Side-chain replacements in a minibinder against the carbon storage regulator

The target is the carbon storage regulator from Alphaproteobacteria.

Target sequence: MALILGVKIGDVVDVAERWVAVLSIDTRESATLIGSGGQKITVSSDQMTQVAPDVWIGLGPDAATSRLRLVFDAPRHIPITRRHD

Starting binder sequence: NNNSASKSKAAAELEKRVPKAASFFRRIAKKYPKEAKKVKKAANIFADIADAISKGKKPRLSKKDRKEFVSIIRELGKDEPDVVDMMIDMMNQ

Folding the sequences together gives this model.
Amino acid sequence: MALILGVKIGDVVDVAERWVAVLSIDTRESATLIGSGGQKITVSSDQMTQVAPDVWIGLGPDAATSRLRLVFDAPRHIPITRRHD
Amino acid sequence: NNNSASKSKAAAELEKRVPKAASFFRRIAKKYPKEAKKVKKAANIFADIADAISKGKKPRLSKKDRKEFVSIIRELGKDEPDVVDMMIDMMNQ
């Protein structure tokens, strides 16, 4: 299942018991995230990166200027939500 | 089960500190749009710091990267000394 979330720098996305935090948008085709374990995660428009068991993350199509789109490929039973704090 | 408790404590600290740093980078990116390259550089250095801590290692930064990181976050984070100090503490672990 593919899920697309619009995010900004500073947003946290909860992925089941884990999370990813958006740290920077590096180019139109890449961004730097940090996972809940502290690991550096680079997401790109041309590859999917694993961030949890059965959960993969990528960068959606070139977003309009101020927003990043994260594409999640994960089983339906895994909750993925943007954190409100 | 000592090892489990120690790993849980390290993970709990990163869980608190990383979102605060991410929010800081959002605020300075918004406040200083002309400094976008500096903000990206500092954010990527911070990601390297967090990554090293997550692996139980000391952050290994070149002397240039340490100086640049501290310079950027102190300059652009003048209004947030607590977050700046937190990130410097993480760098020096």

All structures and outcomes described here are computational predictions of the binding interface, not measurements.

The first design carries N44S, in the binder's second helix, where Asn44 hydrogen-bonds to the target's Asp26 and Thr32. With the starting sequence as the baseline, the replacement lowers predicted affinity. Serine only grazes the target's Lys40, and the binder's own Lys40 loses its hydrogen bond to the Asp26 backbone. Serine is probably too short to reach the partners that the amide bridges.

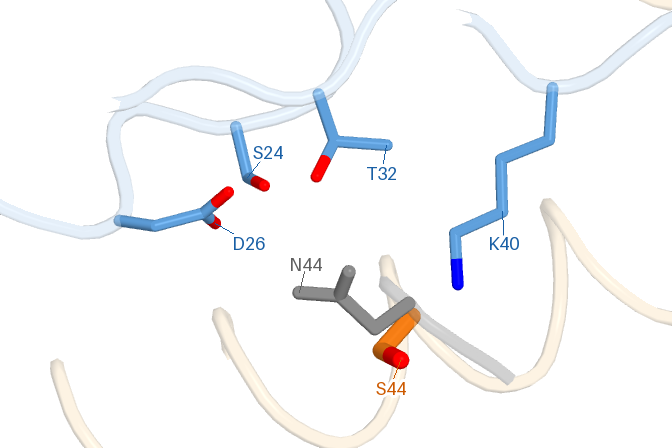
N44S near target Ser24, Asp26, Thr32 and Lys40, with the old side chain gray, the new one orange and target residues blue. The close-ups each come from a single predicted structure, whose polar contacts are dashed; the discussion ignores those that don't recur across predictions.

L14F alters the first helix, where Leu14 lightly brushes the target's Trp19, Gly37 and Gly38. This binder is expected to grip more loosely than the starting one. The ring packs on Gly38, and the binder's Ser54 gains a hydrogen bond to that glycine's backbone, but binder residues Phe25, Lys40 and Phe46 each lose a contact. The local gain seems to cost some fit elsewhere.

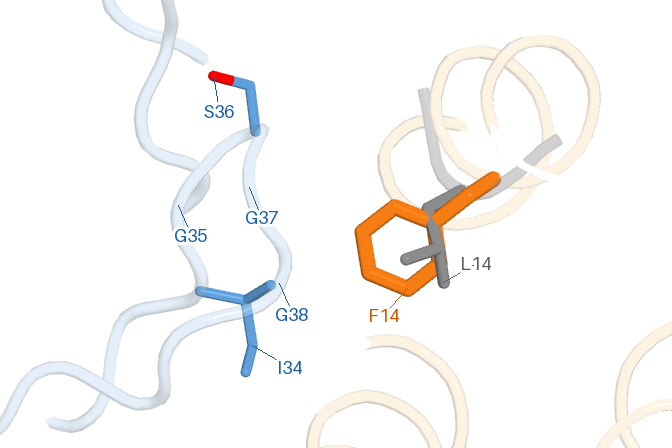
L14F beside the target segment from Ile34 to Gly38.

A43T replaces a second-helix alanine that rests on the target's Leu23. The modelled interface is worse than that of the starting binder. Threonine still meets Leu23, but the binder's Phe25 no longer does, and Asn44 loses its hydrogen bonds to the target's Asp26 and Thr32. The branched side chain may hold the helix slightly off the target strand.

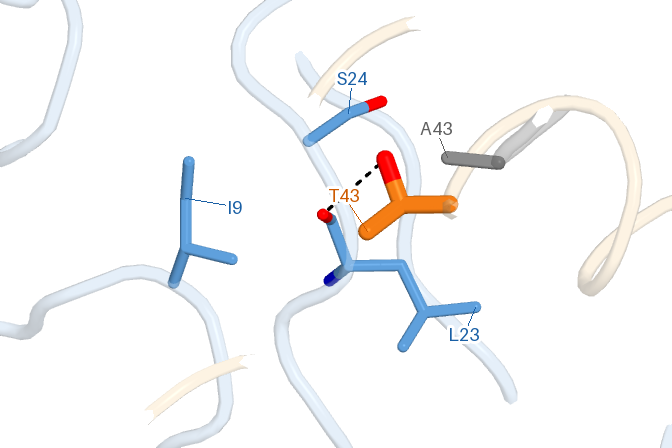
A43T with target Ile9, Leu23 and Ser24.

In A22K, the residue replaced is a first-helix alanine lying against the target's Gly10. The variant is predicted to bind far more loosely. No reliable arrangement of the complex emerges, so its contacts are unknown. Alanine against glycine suggests a close approach, with little room for a long, charged side chain.

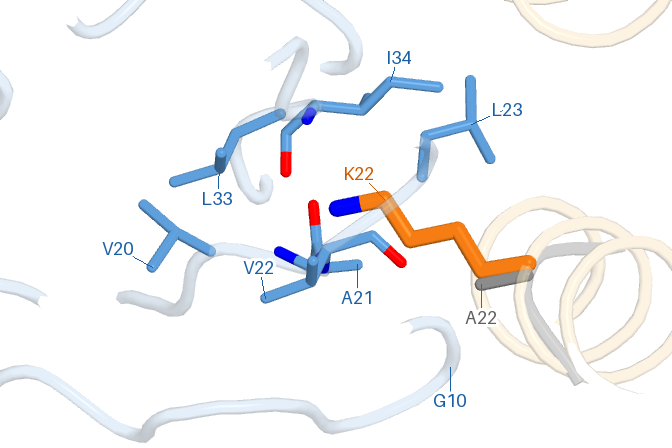
A22K laid onto the earlier design's pose, near target Gly10, Ala21, Val22 and Leu23.

V18L changes a first-helix valine that packs on the target's Trp19 and Ile34. Computed engagement of the target intensifies greatly, and this becomes the best design so far. Leucine keeps both partners, although the binder's Phe25 and Phe46 lose their packing on the target. Its longer reach plausibly fills this hydrophobic patch better, and leucine also suits a helix better than valine does.

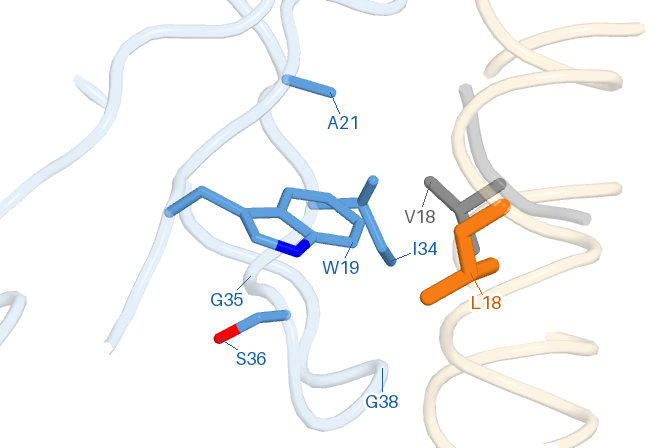
V18L with target Trp19, Ala21 and Ile34.

Building on Leu18, the next design adds V39I at a second-helix position with no persistent target contact. Predicted binding is essentially unaffected, and valine stays. Isoleucine makes no lasting contact either, so its extra carbon apparently has nothing to add.

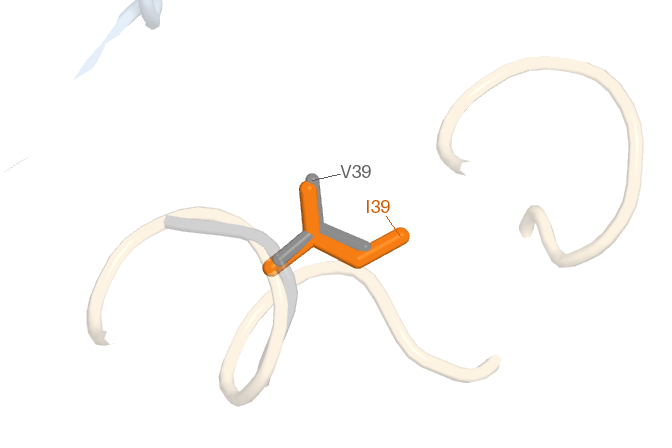
V39I, with no target residue close enough to be drawn.

A22T puts threonine in place of the binder alanine that lies on the target's Gly10. Relative to the best design so far, it lowers computed affinity. Threonine packs on the target's Ala21 instead, while the binder's Glu15 loses both its hydrogen bond and its packing with the target's Trp19. Even modest added bulk appears to shift the first helix.

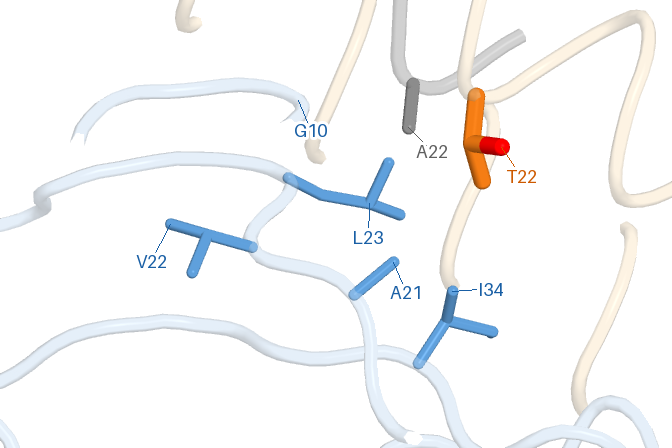
A22T with target Gly10, Ala21 and Leu23.

F25L concerns a first-helix phenylalanine that now only skims the target's Ile9 and Leu23. With this replacement, the binder is expected to hold the target far more loosely. Leucine skims the same two residues, so the contacts do not explain the loss. The ring may help support the binder's own fold.

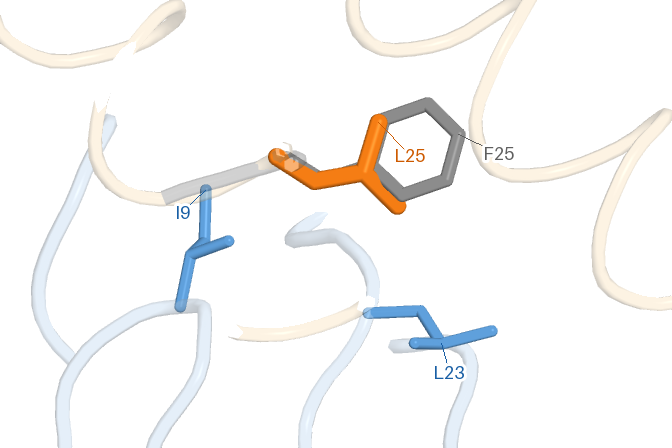
F25L with target Ile9 and Leu23.

K40R replaces the binder's second-helix lysine, which hydrogen-bonds to the backbone of the target's Asp26. The modelled interface is about as good as that of the best design so far, and lysine is retained. Arginine packs on Asp26 without making the hydrogen bond, which suggests that the bond is dispensable.

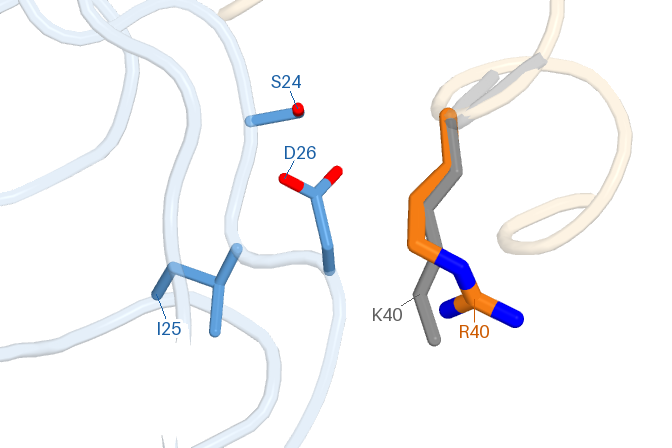
K40R with target Ser24, Ile25 and Asp26.

R60E reverses the charge of a binder loop residue that has no regular contact with the target. The variant is predicted to bind much as before and is not kept. Glutamate also stays clear of the target, probably too distant for its charge to matter. The binder's Asn44 loses a hydrogen bond to the target's Ser24, at no evident cost.

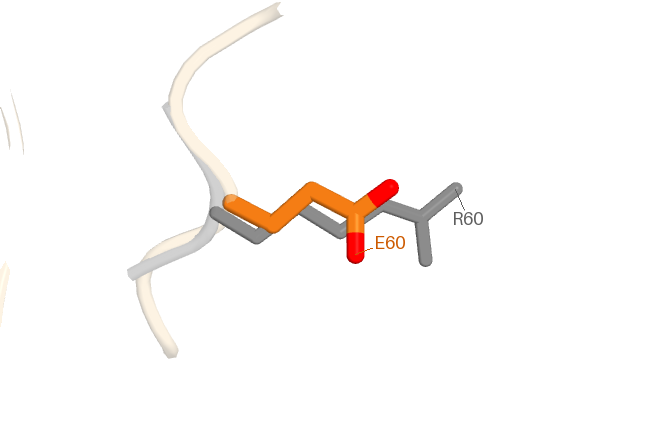
R60E, with no target residue near enough to appear.

R26Y changes a first-helix arginine that packs on the target's Ile9 and Gly10 and forms a salt bridge with its Asp85. Predicted engagement wanes. Tyrosine packs on the target's Lys8 and Ile9 but cannot form the salt bridge, and the binder's Ala22 comes away from Gly10. Either loss could contribute.

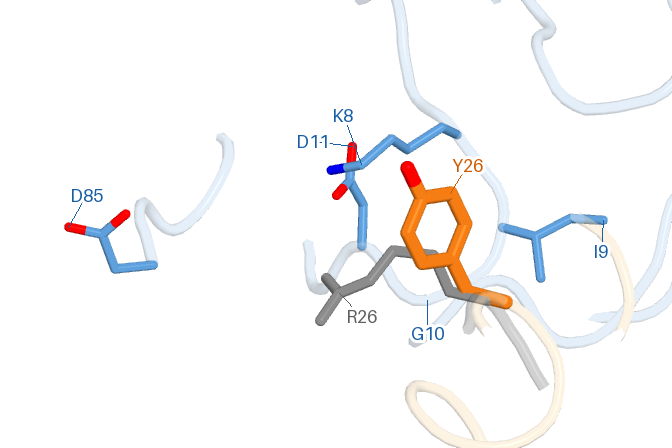
R26Y with target Lys8, Ile9, Gly10, Asp11 and Asp85.

A43M introduces methionine where the binder's alanine sits on the target's Leu23. The result is far poorer predicted binding, and the complex cannot be placed with confidence. Although methionine is hydrophobic and flexible, it is probably too large for a space in which threonine already disturbs neighbouring contacts.

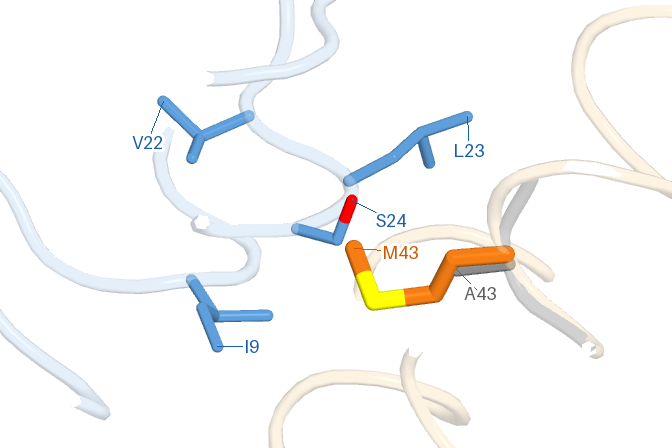
A43M laid onto the earlier design's pose, near target Ile9, Val22, Leu23 and Ser24.

A22E places an acidic side chain at the binder position facing the target's Gly10. Against the best design so far, computed affinity falls sharply, and no dependable binding mode is found. Since lysine, glutamate and neutral threonine all fare worse than alanine, size is a likelier cause than the sign of the charge.

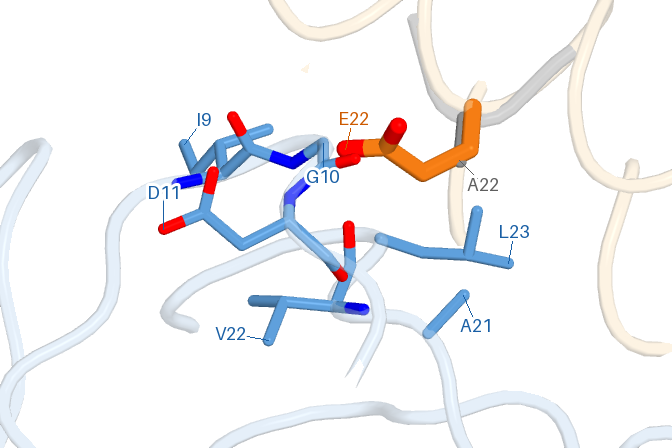
A22E laid onto the earlier design's pose, near target Gly10, Asp11, Ala21 and Leu23.

D51M replaces a second-helix aspartate that packs on the target's Lys40, hydrogen-bonds to that residue's backbone, and shares a backbone-to-backbone hydrogen bond with the target's Gly38. The expected grip is far looser. Only the Gly38 bond, which needs no particular side chain, survives. Methionine presumably cannot stand in for a carboxylate that accepts a backbone hydrogen bond beside a positively charged residue.

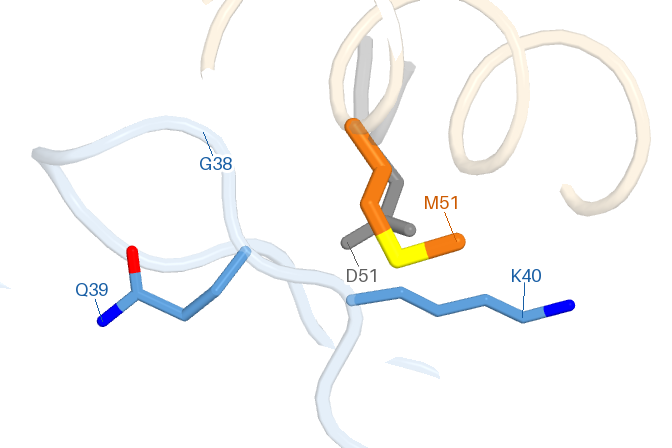
D51M with target Gly38, Gln39 and Lys40.

L14F is now tried in the binder carrying Leu18, where Leu14 packs on the target's Gly38. The modelled interface is better, and L14F/V18L becomes the best design so far. Phenylalanine also packs on Gly38, this time with no contacts lost elsewhere, and its flat ring may cover the exposed glycine backbone more fully. The same replacement was unfavourable alongside Val18, so its benefit evidently depends on the residue one helical turn away.

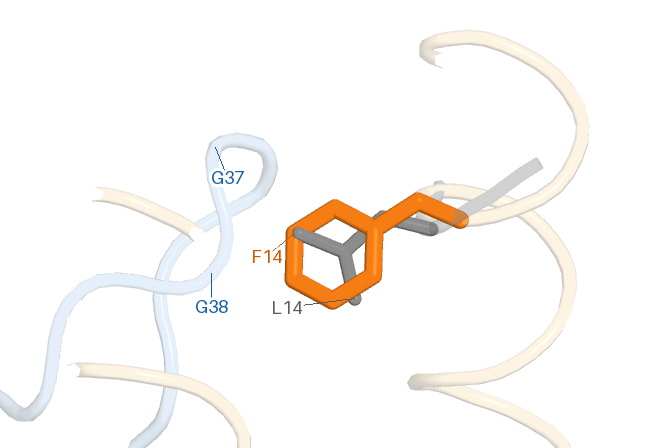
L14F with target Gly37 and Gly38.

Starting from L14F/V18L, A43G removes the binder methyl group that rests on the target's Leu23. This variant is predicted to bind far more loosely. Glycine hardly reaches Leu23, and the binder's Ala50 loses its packing on the target's Ile34, though Glu15 gains a contact with the target's Ser36. Glycine probably leaves a gap and loosens the helix. With larger residues also unfavourable, alanine appears to match the space closely.

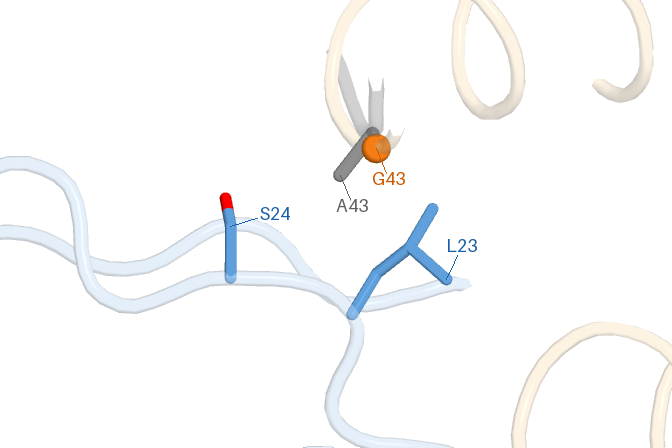
A43G with target Leu23 and Ser24.

K40T shortens the binder lysine that packs on the target's Ile25 and Asp26 and hydrogen-bonds to the Asp26 backbone. Computed engagement is essentially unchanged, and lysine stays. Threonine makes only glancing contact with target residues Ser24 to Asp26. Elsewhere, the binder's Glu15 packs on the target's Ser36 and its Arg26 forms a salt bridge with the target's Asp85. These gains may compensate, but the arginine result also suggests a tolerant position.

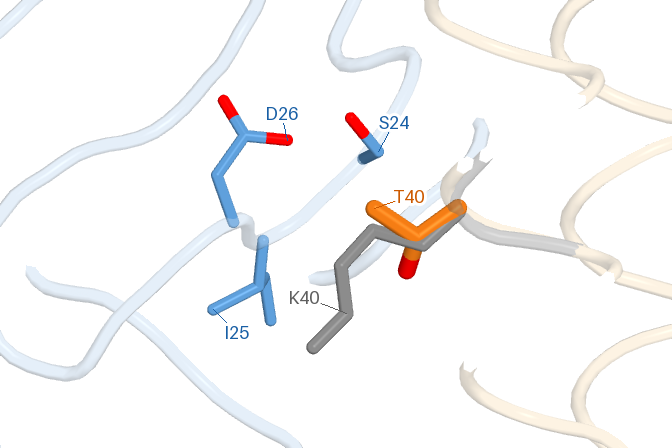
K40T with target Ser24, Ile25 and Asp26.

A22H substitutes histidine for the binder alanine packed on the target's Gly10. Predicted binding is far poorer, and no trustworthy model of the complex is obtained. The rigid ring probably meets the same shortage of room as the other replacements at this position.

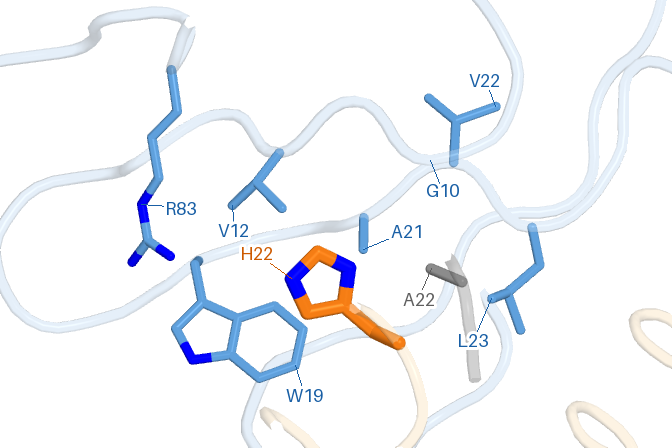
A22H laid onto the earlier design's pose, near target Gly10, Val12, Trp19, Ala21 and Leu23.

The best design overall is L14F/V18L. It has a confidently modelled interface and is predicted to bind far better than the starting sequence.

Final binder sequence: NNNSASKSKAAAEFEKRLPKAASFFRRIAKKYPKEAKKVKKAANIFADIADAISKGKKPRLSKKDRKEFVSIIRELGKDEPDVVDMMIDMMNQ

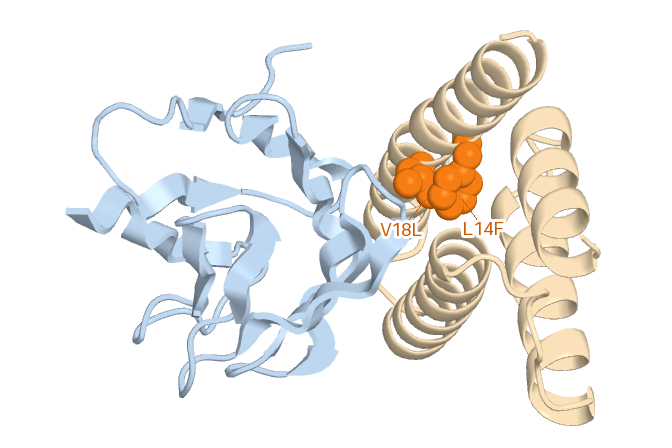
The final complex, with the target pale blue, the binder pale orange and the replaced side chains, Phe14 and Leu18, as orange spheres.

The predictions favour a binder that lays two helices against the target's strands, with larger hydrophobic residues at one end of the first helix. Leucine at binder position 18, against the target's Trp19, gives the largest gain, and phenylalanine at 14, over the target's Gly38, helps once that leucine is present. The binder's Glu15 and Pro19 also contact Trp19, although neither is varied here.

Where the helices approach most closely, the predictions favour alanine: at binder position 22 against the target's Gly10, and at 43 against its Leu23. Every larger residue tried at either site is unfavourable, as is glycine at 43. The binder's Phe25 is also preferred to leucine, despite its slight contact with the target.

The favoured polar residues are the binder's Asn44, which reaches the target's Ser24, Asp26 and Thr32; Asp51, at the backbone of the target's Lys40, with the untested Asp48 forming a salt bridge alongside; and Arg26, which pairs with the target's Asp11 or Asp85 depending on the model. Binder positions 39, 40 and 60 tolerate the replacements tried, without benefit. The models thus argue against crowding the two alanine sites, shortening Asn44, or exchanging Asp51 and Arg26 for uncharged bulk.